Sequence edits to a 65-residue minibinder against N-alpha-acetyltransferase 40 from Peronosporaceae

The target is N-alpha-acetyltransferase 40 from Peronosporaceae, shown as a sequence that may be one domain of the protein. Enzymes of this family transfer acetyl groups to the N termini of proteins. The site has a greasy centre, with Phe81, Leu82, Ile84, Leu85, Leu88 and Val89 on helices and Leu29, Val31, Phe51 and Phe53 on strands. Charged residues surround it: Lys91, Lys92, Arg75 and Arg116 are basic, and Glu34 is acidic. Structures and binding outcomes alike are computed estimates of interface quality, with no experiment behind them.

Target sequence: MEISYQASNWGYDSRAKREELFADEARYLLVYDESIQALHPLKPLVGFVHFRFLDDDGALVLYLYEIQLAAKVQRQGLGKFLMILLLLVAKKHGMELMVLTVFKRNAGAMRFYTERMGFKIDETSPSACRDDSQDYEILSKSIAKKK

The binder meets this site with an acidic N-terminal segment, a first strand (strand 1), two helices and a second strand. Each variant below is built on the running best, which at first is the starting design.

Starting design: EEEEEEEFGDIDFSLEFLGSPELANDLEEFYASAADEDYDDDDEKALARVLRRNGSGSFVVRRRR

This is the structural model for those sequences.
């Protein structure tokens, strides 16, 4: 029984939690290792992506929540491949932006998104609103329409 | 810092959009169009290169396990 969830830890009505859950259509892209073929019917999971489609007052966005790759498949271009695949999915469904949040101290991720994937600091990021005190950035990449 | 910025490694893997038949269909469509599409976006070109190279049999896409 999930009474503690519904009773809320702070006495707040859970309105924000219900809206997050209601709008929370978590989507998962799973990556399996195919090198262990006929020996194991269940292939090992070596990565995943958690993302969602959001309608932010008419701005349609694919929001990347988490991307994780096992160490053995890292540094093989798989991260870039998954990001590009998500960009194409977002484009096909009419999204305008792909958006993510990253900690400033995570220099590797910051470099990956800005230098290798072409993301830019989003106009809603704290630093773009003259608030350099936060420990994160919001990054976005515009999704171009084909013409 | 890294040599892997654009090159796709030689990894045998498969993909699945969990519980999302419409997204799985998108993936199949991308495979079908990768050989013949005239891509005008660098990201689309990079993906098309990876999809074309899957002829090695090392790259598998699945809707579910």
């Amino acid at each position: 029984m999930e009474i503690s969830y519904q009773a809320s830890n702070w006495g707040y009505d859970s309105r924000a939690k219900r809206e997050e859950l209601f709008a929370d259509e978590a989507r998962y892209l799973l990556v399996y290792d195919e090198s262990i073929q006929a020996l194991h019917p269940l292939k090992p999971l070596v990565g995943f992506v958690h993302f969602r489609f959001l309608d932010d007052d008419g701005a349609l966005v694919l929001y990347l929540y988490e991307i994780q790759l096992a160490a053995k498949v890292q540094r093989q271009g798989l991260g870039k491949f998954l990001m590009i695949l998500l960009l194409l999915v977002a484009k096909k469904h009419g999204m305008e932006l792909m958006v993510l949040t990253v900690f400033k101290r995570n220099a590797g991720a910051m470099r990956f998104y800005t230098e290798r994937m072409g993301f830019k600091i989003d106009e809603t990021s704290p630093s773009a609103c003259r608030d350099d005190s936060q420990d994160y950035e919001i990054l976005s990449k515009s999704i171009a329409k084909k013409k | 810092e890294e040599e892997e910025e654009e090159e796709f490694g030689d990894i045998d893997f498969s993909l699945e959009f969990l519980g999302s038949p419409e997204l799985a269909n998108d993936l199949e469509e991308f495979y079908a169009s990768a050989a013949d599409e005239d891509y005008d976006d660098d990201d689309e070109k990079a993906l098309a290169r990876v999809l074309r190279r899957n002829g090695s049999g090392s790259f598998v896409v699945r809707r579910r396990r």

The first variant, F13M + F30L + R62N + R65D, is expected to be a weaker binder, so the starting design remains the running best. Binder Phe13, in strand 1, packs on target Val31, Leu78 and Phe81, while Phe30, in helix 1, packs on target Leu85, Leu88 and Val89. Arg62 and Arg65, near the C terminus, have no steady contact. The new side chains are not placed reliably. Losing the aromatic ring at position 13 may contribute, but the edits are not separated.

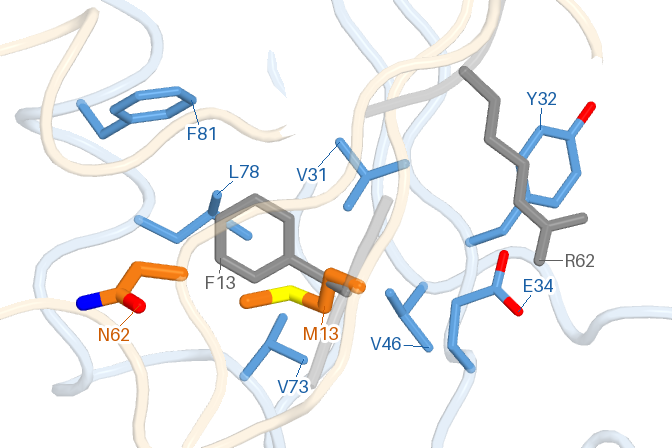
F13M and R62N beside target Val31, Tyr32, Glu34, Val46, Val73, Leu78 and Phe81, with the old side chains gray, the new ones orange and the target's residues blue. The close-ups each come from a single predicted structure, whose polar contacts are dashed; the description keeps to bonds found in a majority of the models.

For E4Y + F8D + E16M + D43Y, predicted binding is weaker and the running best is kept. Binder Glu4 lies on target Arg75, Phe8 on Gly77 and Phe81, and Asp43, in helix 2, on Ile84. Glu16, in strand 1, pairs through its backbone with target Leu30 and hydrogen-bonds to Tyr32. The model gives no dependable contacts for the replacements. A likely cost is the charge that Asp8 brings to a spot where Phe8 had packed on an aromatic residue.

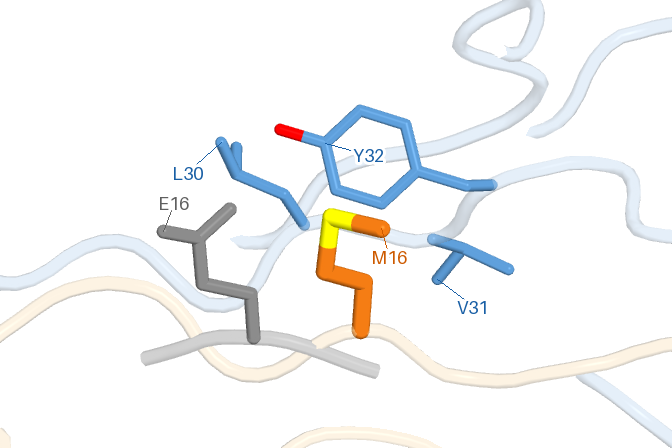
E16M, laid onto the earlier design's pose, near target Leu30, Val31 and Tyr32.

The variant E5W + D12Y + E16W + R65L is also expected to be a weaker binder, and it is set aside. The backbone of binder Glu5 hydrogen-bonds to target Arg116. Asp12, in the loop before strand 1, pairs through its backbone with target Glu34 and packs on Glu34 and Ser35. Arg65 is free of steady contacts. How the new residues would sit is uncertain, but Trp16 lacks the carboxylate with which Glu16 can bond to target Tyr32, which may explain part of the loss.

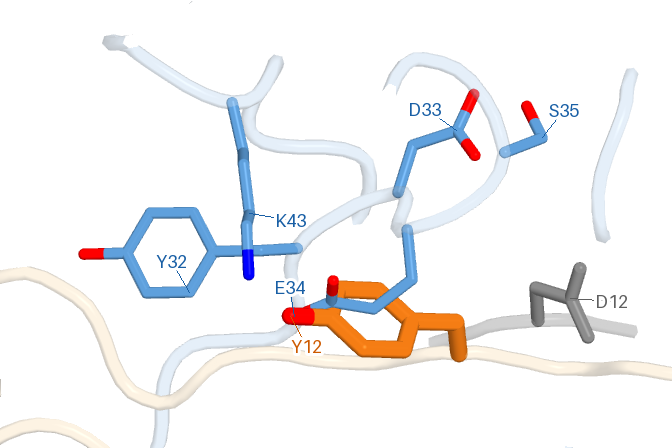
D12Y, laid onto the earlier design's pose, near target Tyr32, Asp33, Glu34, Ser35 and Lys43.

With L18Y + E44G + A46M + V50T, predicted binding is again weaker, and the running best does not change. Binder Leu18, just after strand 1, pairs through its backbone with target Tyr28 and packs on Tyr28 and Leu30. In helix 2, Glu44 packs on target Leu88 and forms a salt bridge with Lys91, Val50 packs on Phe81, and Ala46 has no steady contact. The variant's own contacts cannot be read with confidence. One plausible loss is the charge at position 44, since Gly cannot pair with Lys91.

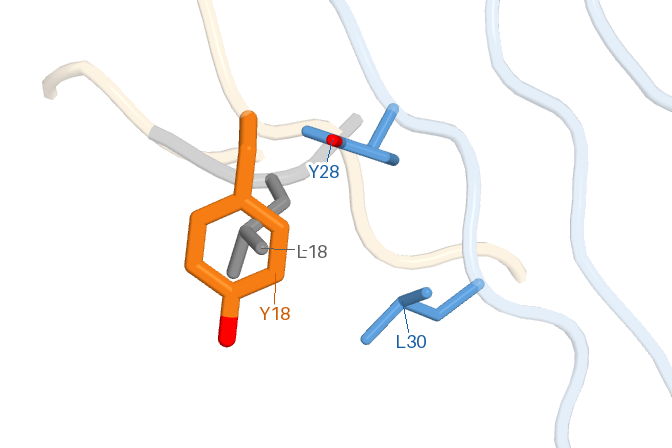
L18Y near target Tyr28 and Leu30.

E5K + F8M + D10A + F13Q is expected to be a weaker binder than the running best, which stands. The edits fall on the N-terminal segment and strand 1, where binder Phe8 and Phe13 both reach target Phe81 and Asp10 makes only marginal contact with Gln76. No trustworthy placement emerges for the new side chains. Gln13 is polar, and probably suits the greasy surface of target Val31, Leu78 and Phe81 less well than Phe does.

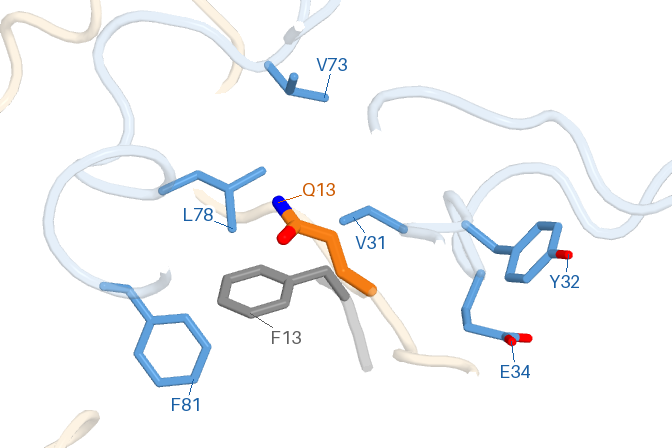
F13Q near target Val31, Tyr32, Glu34, Val73, Leu78 and Phe81.

For E16D + E22M + D26Y + E44M, predicted binding is weaker, and none of these edits is carried forward. Binder Asp26, in helix 1, packs on target Lys92 and His93 and hydrogen-bonds to His93. Glu22, one helical turn earlier, has no steady contact. The interface of this variant is unresolved. Two acids near target lysines are lost, Asp26 by Lys92 and Glu44 by Lys91, and the missing charge may weaken the fit.

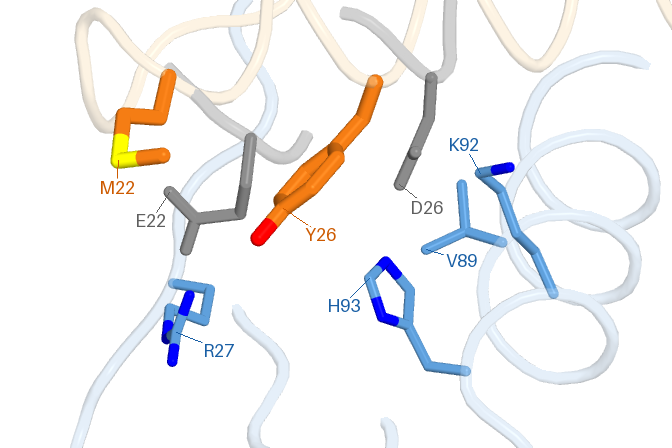
D26Y and E22M, laid onto the earlier design's pose, near target Arg27, Val89, Lys92 and His93.

The variant E2D + D10G + E37V + R65K fares no better than its predecessors: it is expected to be a weaker binder, and the running best holds. Binder Glu2 packs on target Arg75 and forms a salt bridge with it. Glu37, in the loop between the helices, and Arg65 lack steady contacts. The new contacts are not defined. Asp2 keeps the negative charge on a shorter side chain, so it may reach target Arg75 less well.

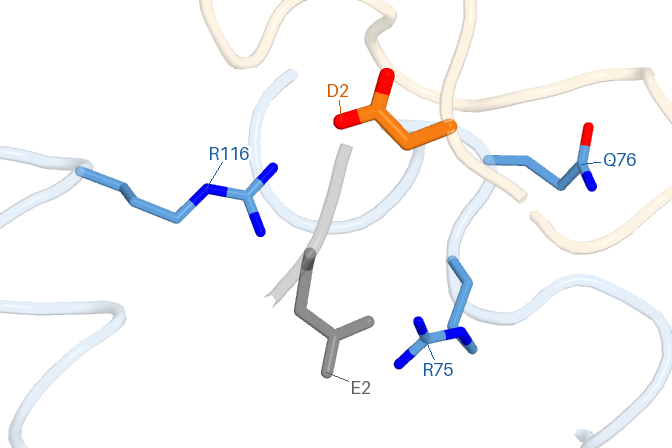
E2D, laid onto the earlier design's pose, near target Arg75, Gln76 and Arg116.

In I11N + G19N, predicted binding is weaker, and the running best stays in place. Binder Ile11 packs on target Gln76 from the loop before strand 1; Gly19, in the loop after that strand, has no steady contact. The model does not fix either Asn in a reliable position. Gly allows backbone shapes that other residues resist, so G19N may carry a cost, but this pair cannot show which edit matters.

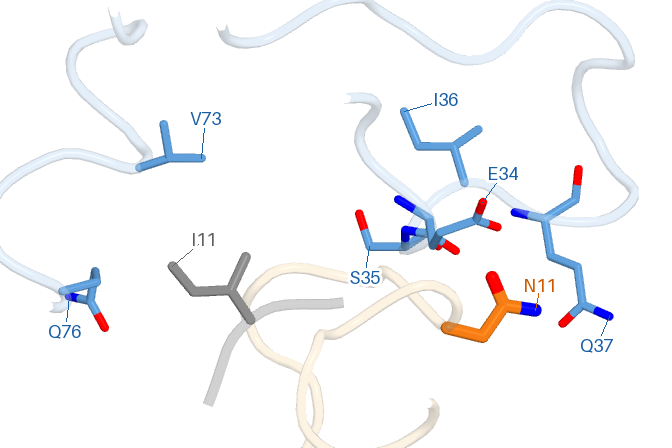
I11N, laid onto the earlier design's pose, near target Glu34, Ser35, Ile36, Gln37, Val73 and Gln76.

E4Y + E5K + E7K + D26H is expected to be a weaker binder, so the starting design is still the running best. Binder Glu4 and Glu5 lie by target Arg75 and Arg116, Glu7 only grazes Gln76 and Gly77, and Asp26 contacts Lys92 and His93. The replacements have no dependable placement. The edits remove four acids and add two lysines next to a largely basic rim, so less favorable charge pairing is a reasonable inference.

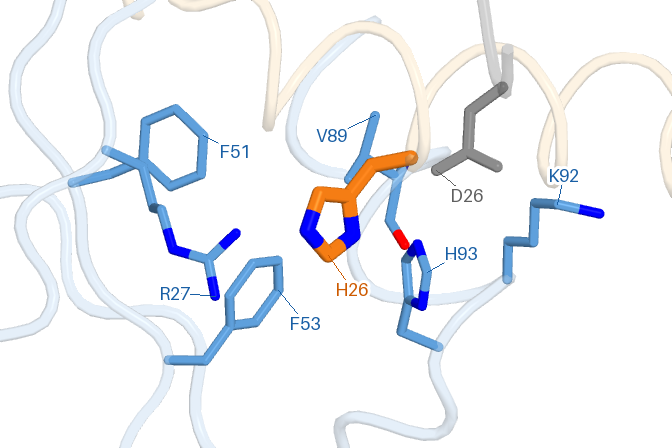
D26H, laid onto the earlier design's pose, near target Arg27, Phe51, Phe53, Val89, Lys92 and His93.

Predicted binding is weaker for D10P + R65K, and the running best is retained. Binder Asp10 touches target Gln76 only lightly, and Arg65 has no steady contact, so little direct contact is at stake. The variant's contacts remain unclear. Pro is rigid and may disturb the loop leading into strand 1, whereas R65K at least preserves the positive charge.

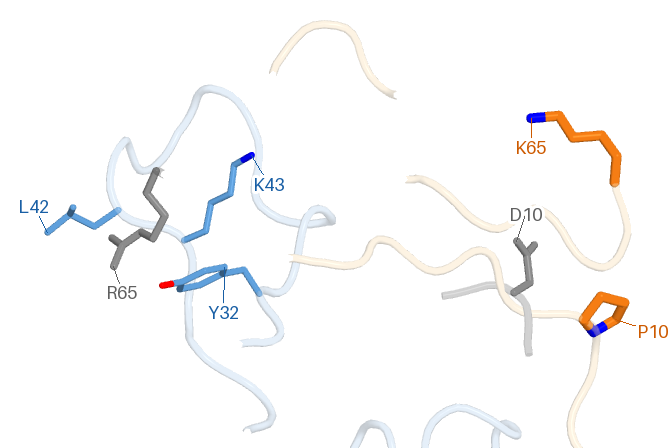
R65K and D10P, laid onto the earlier design's pose, near target Tyr32, Leu42 and Lys43.

The variant I11N + D12K + D40E + V50I is expected to be a much stronger binder, and it becomes the running best. Asn11 exchanges the packing of Ile11 for a hydrogen bond to target Gln76. Lys12 keeps the backbone pairing with target Glu34, Glu40 gains a salt bridge with Lys91, and Ile50 still packs on Phe81. The whole pose shifts: binder Phe8 and Phe13 leave target Phe81, and Glu6 gains a salt bridge with Lys80. Better charge matching, with Lys12 near Glu34 and Glu40 on Lys91, may help, but no single edit can be credited.

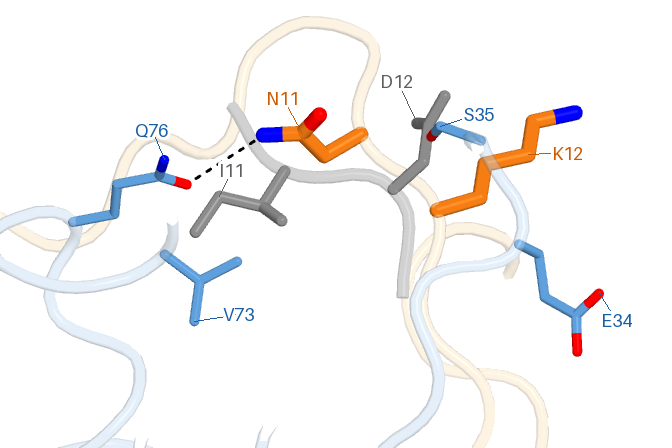
D12K and I11N near target Glu34, Ser35, Val73 and Gln76.

On this new background, F8Y + K12M + E16A + R62K is expected to be a much weaker binder, and it is not kept. Binder Phe8 now packs on target Gln76, Gly77 and Leu78, and Arg62 forms a salt bridge with Glu34. Confidence in the variant's interface is lost. Met12 gives up a positive charge beside target Glu34, and Ala16 cannot make the side-chain bond to Tyr32; either could contribute.

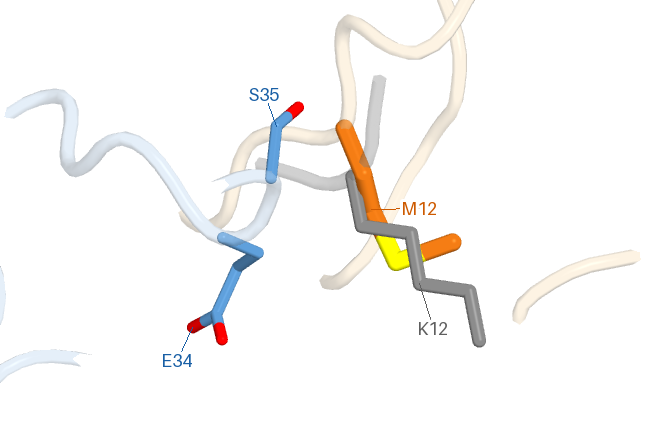
K12M near target Glu34 and Ser35.

For L23P + A46L + R49H + I50M, predicted binding is much weaker, and the running best is unchanged. Binder Leu23, in helix 1, packs on target Phe51 and His93. In helix 2, Ala46 packs on Ile84, Ile50 on Phe81, and Arg49 sits close to the like charge of Lys80. No new contact can be trusted. Pro commonly disrupts helices, so L23P is a probable contributor, though not an isolated one.

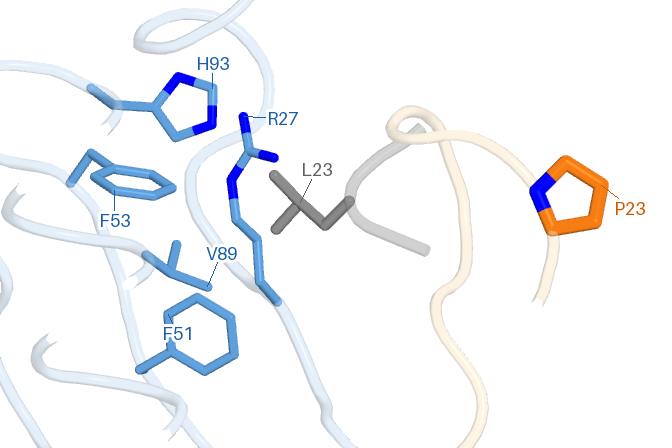
L23P, laid onto the earlier design's pose, near target Arg27, Phe51, Phe53, Val89 and His93.

F30I + D36N + D42E + N54R is expected to be a stronger binder, and all four edits are carried forward. Ile30 still packs on target Leu88 and Val89, although it gives up Phe30's contact with Lys92. The side chain of Arg54, at the end of helix 2, hydrogen-bonds to the backbone of target Gln76. Positions 36 and 42 have no steady contact before or after. The added bond from Arg54 may help, but the gain belongs to the group.

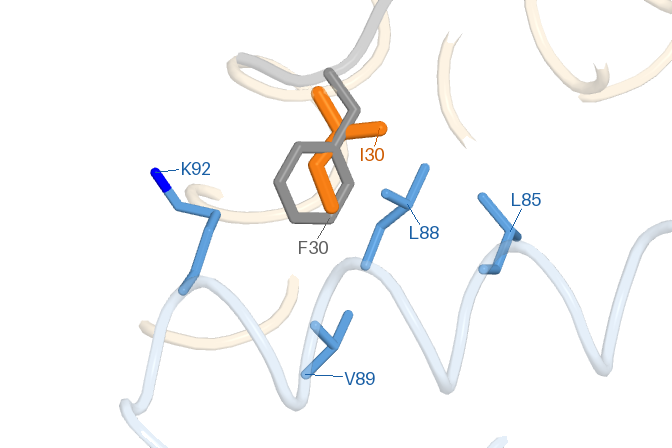
F30I near target Leu85, Leu88, Val89 and Lys92.

With E2W + S14L + L47S + F59I, predicted binding is much weaker, and the running best stays. Binder Ser14, in strand 1, pairs through its backbone with target Tyr32 and hydrogen-bonds to Glu34. Leu47, in helix 2, packs on Phe81, Ile84, Leu85 and Leu88, and Phe59, in strand 2, packs on Phe81. Glu2 forms a salt bridge with Arg75. The edited interface is not resolved. Ser47 is small and polar where Leu47 filled a greasy surface, a likely part of the loss.

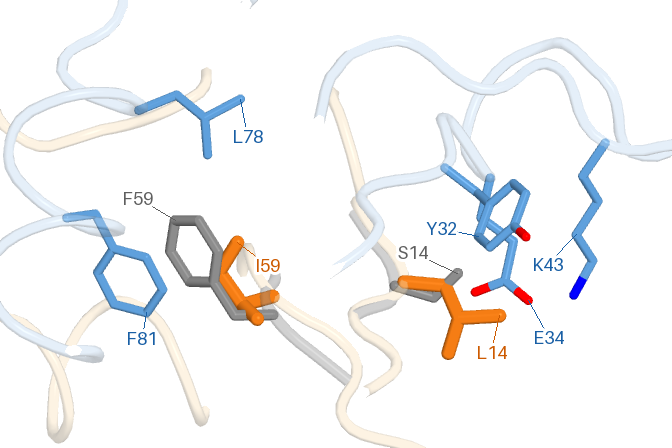
S14L and F59I near target Tyr32, Glu34, Lys43, Leu78 and Phe81.

The variant L23R + L27F + Y31W + D43N is expected to be a much weaker binder, and it is dropped. On helix 1, binder Leu23 packs on target Phe53 and His93, Leu27 on Leu85, and Tyr31 on Phe81. Asp43, in helix 2, packs on Leu87 and Leu88 and forms a salt bridge with Lys141. The new side chains have no reliable positions. Arg23 puts a charge against a largely aromatic patch, while Asn43 loses the charge that pairs with Lys141; both changes are unfavorable on simple grounds.

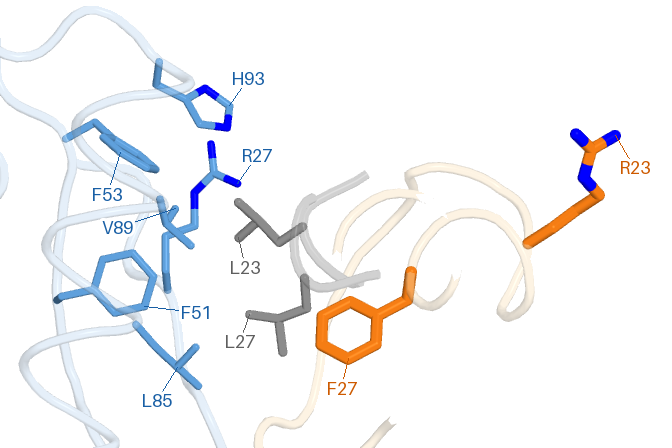
L23R and L27F, laid onto the earlier design's pose, near target Arg27, Phe51, Phe53, Leu85, Val89 and His93.

For V60T + R64S, predicted binding is stronger, and the variant becomes the running best. Neither position, one in strand 2 and the other in the C-terminal tail, has a steady target contact before or after the edit. The contacts therefore do not explain the gain. An effect on the binder itself is possible, but nothing here demonstrates it.

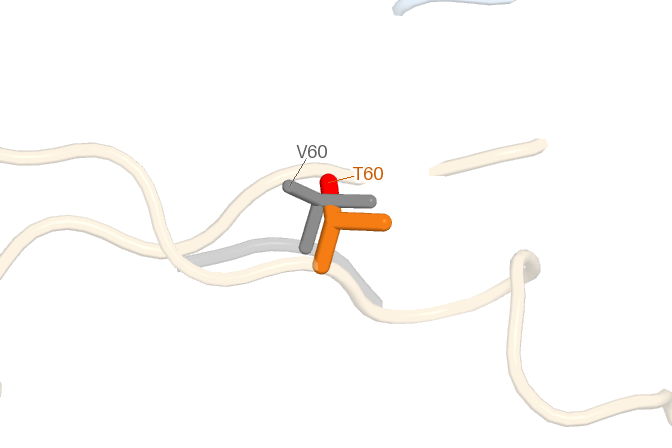
V60T, with no target residue close enough to be drawn.

S14R + E40D is expected to be a much weaker binder, and the running best stands. Arg14 keeps the backbone pairing with target Tyr32 and replaces Ser14's hydrogen bond to Glu34 with a salt bridge. Position 40 makes only slight contact with target Lys147 in either form. Binder Glu16 and Arg62 stop packing on Tyr32, and Leu51 leaves Phe81. The bulk of Arg may crowd this edge, but the contacts do not fully account for so large a drop.

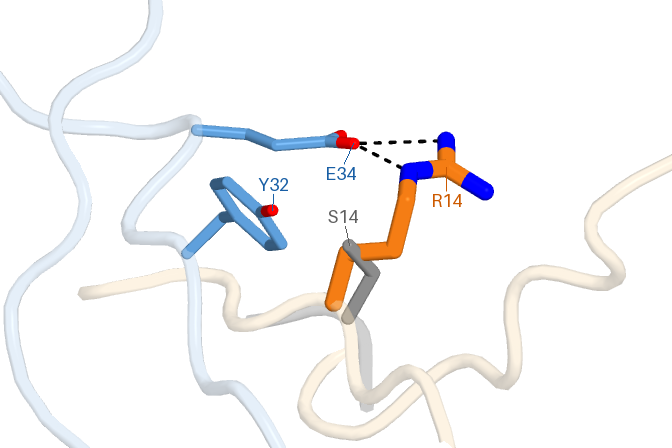
S14R near target Tyr32 and Glu34.

The overall best is therefore the V60T + R64S variant, which also carries the edits of the two earlier gains. It is expected to be a much stronger binder than the starting design.

Final design: EEEEEEEFGDNKFSLEFLGSPELANDLEEIYASAANEDYEDEDEKALARILRRRGSGSFTVRRSR

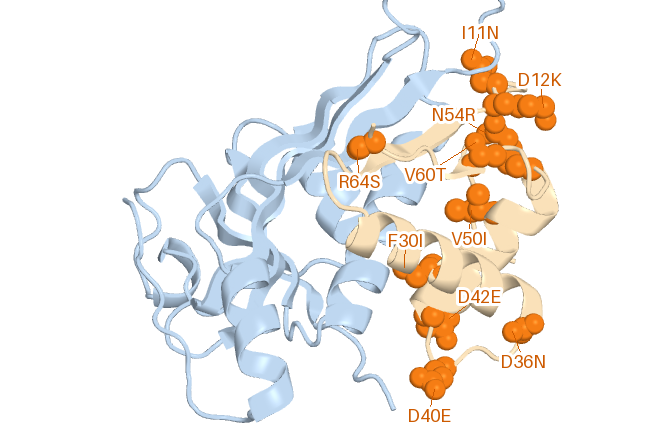
The whole final complex, with the target pale blue, the binder pale orange and the side chains that differ from the start shown as orange spheres.

This target wants a binder with a greasy core and charges matched around it. In the final model, binder Phe13, Leu15 and Phe17 line strand 1, while Leu23, Leu27, Ile30, Tyr31, Leu47, Ile50, Leu51 and Phe59 cover the hydrophobic patch around target Phe81, Leu85 and Leu88. The predictions favor keeping Phe at 13 and Leu at 23 and 47; every variant that changes them is weaker, though always with other edits. Positions 30 and 50 accept Ile within improved groups, whereas Leu30, Thr50 and Met50 appear only in weaker ones.

Around the core, the predictions favor acids facing the target's basic residues: Asp26 and Glu29 by Lys92, Asp41 and Glu44 by Lys91, and Asp43 by Lys141. Near target Glu34 the preference reverses, with Lys12 and Arg62 in the best design. Glu16 deserves particular care, since Met, Trp, Asp and Ala there all occur in weaker variants. Ser14 seems best left small, as both Leu and Arg accompany large losses.

The edits to avoid are polar or charged residues in the greasy core, Pro within helix 1, and the loss of acids that face target lysines. Most edits were tested in groups, so these are leanings, not isolated effects. The gain with V60T + R64S is also a reminder that positions away from the target can matter in the predictions for reasons the contacts do not show.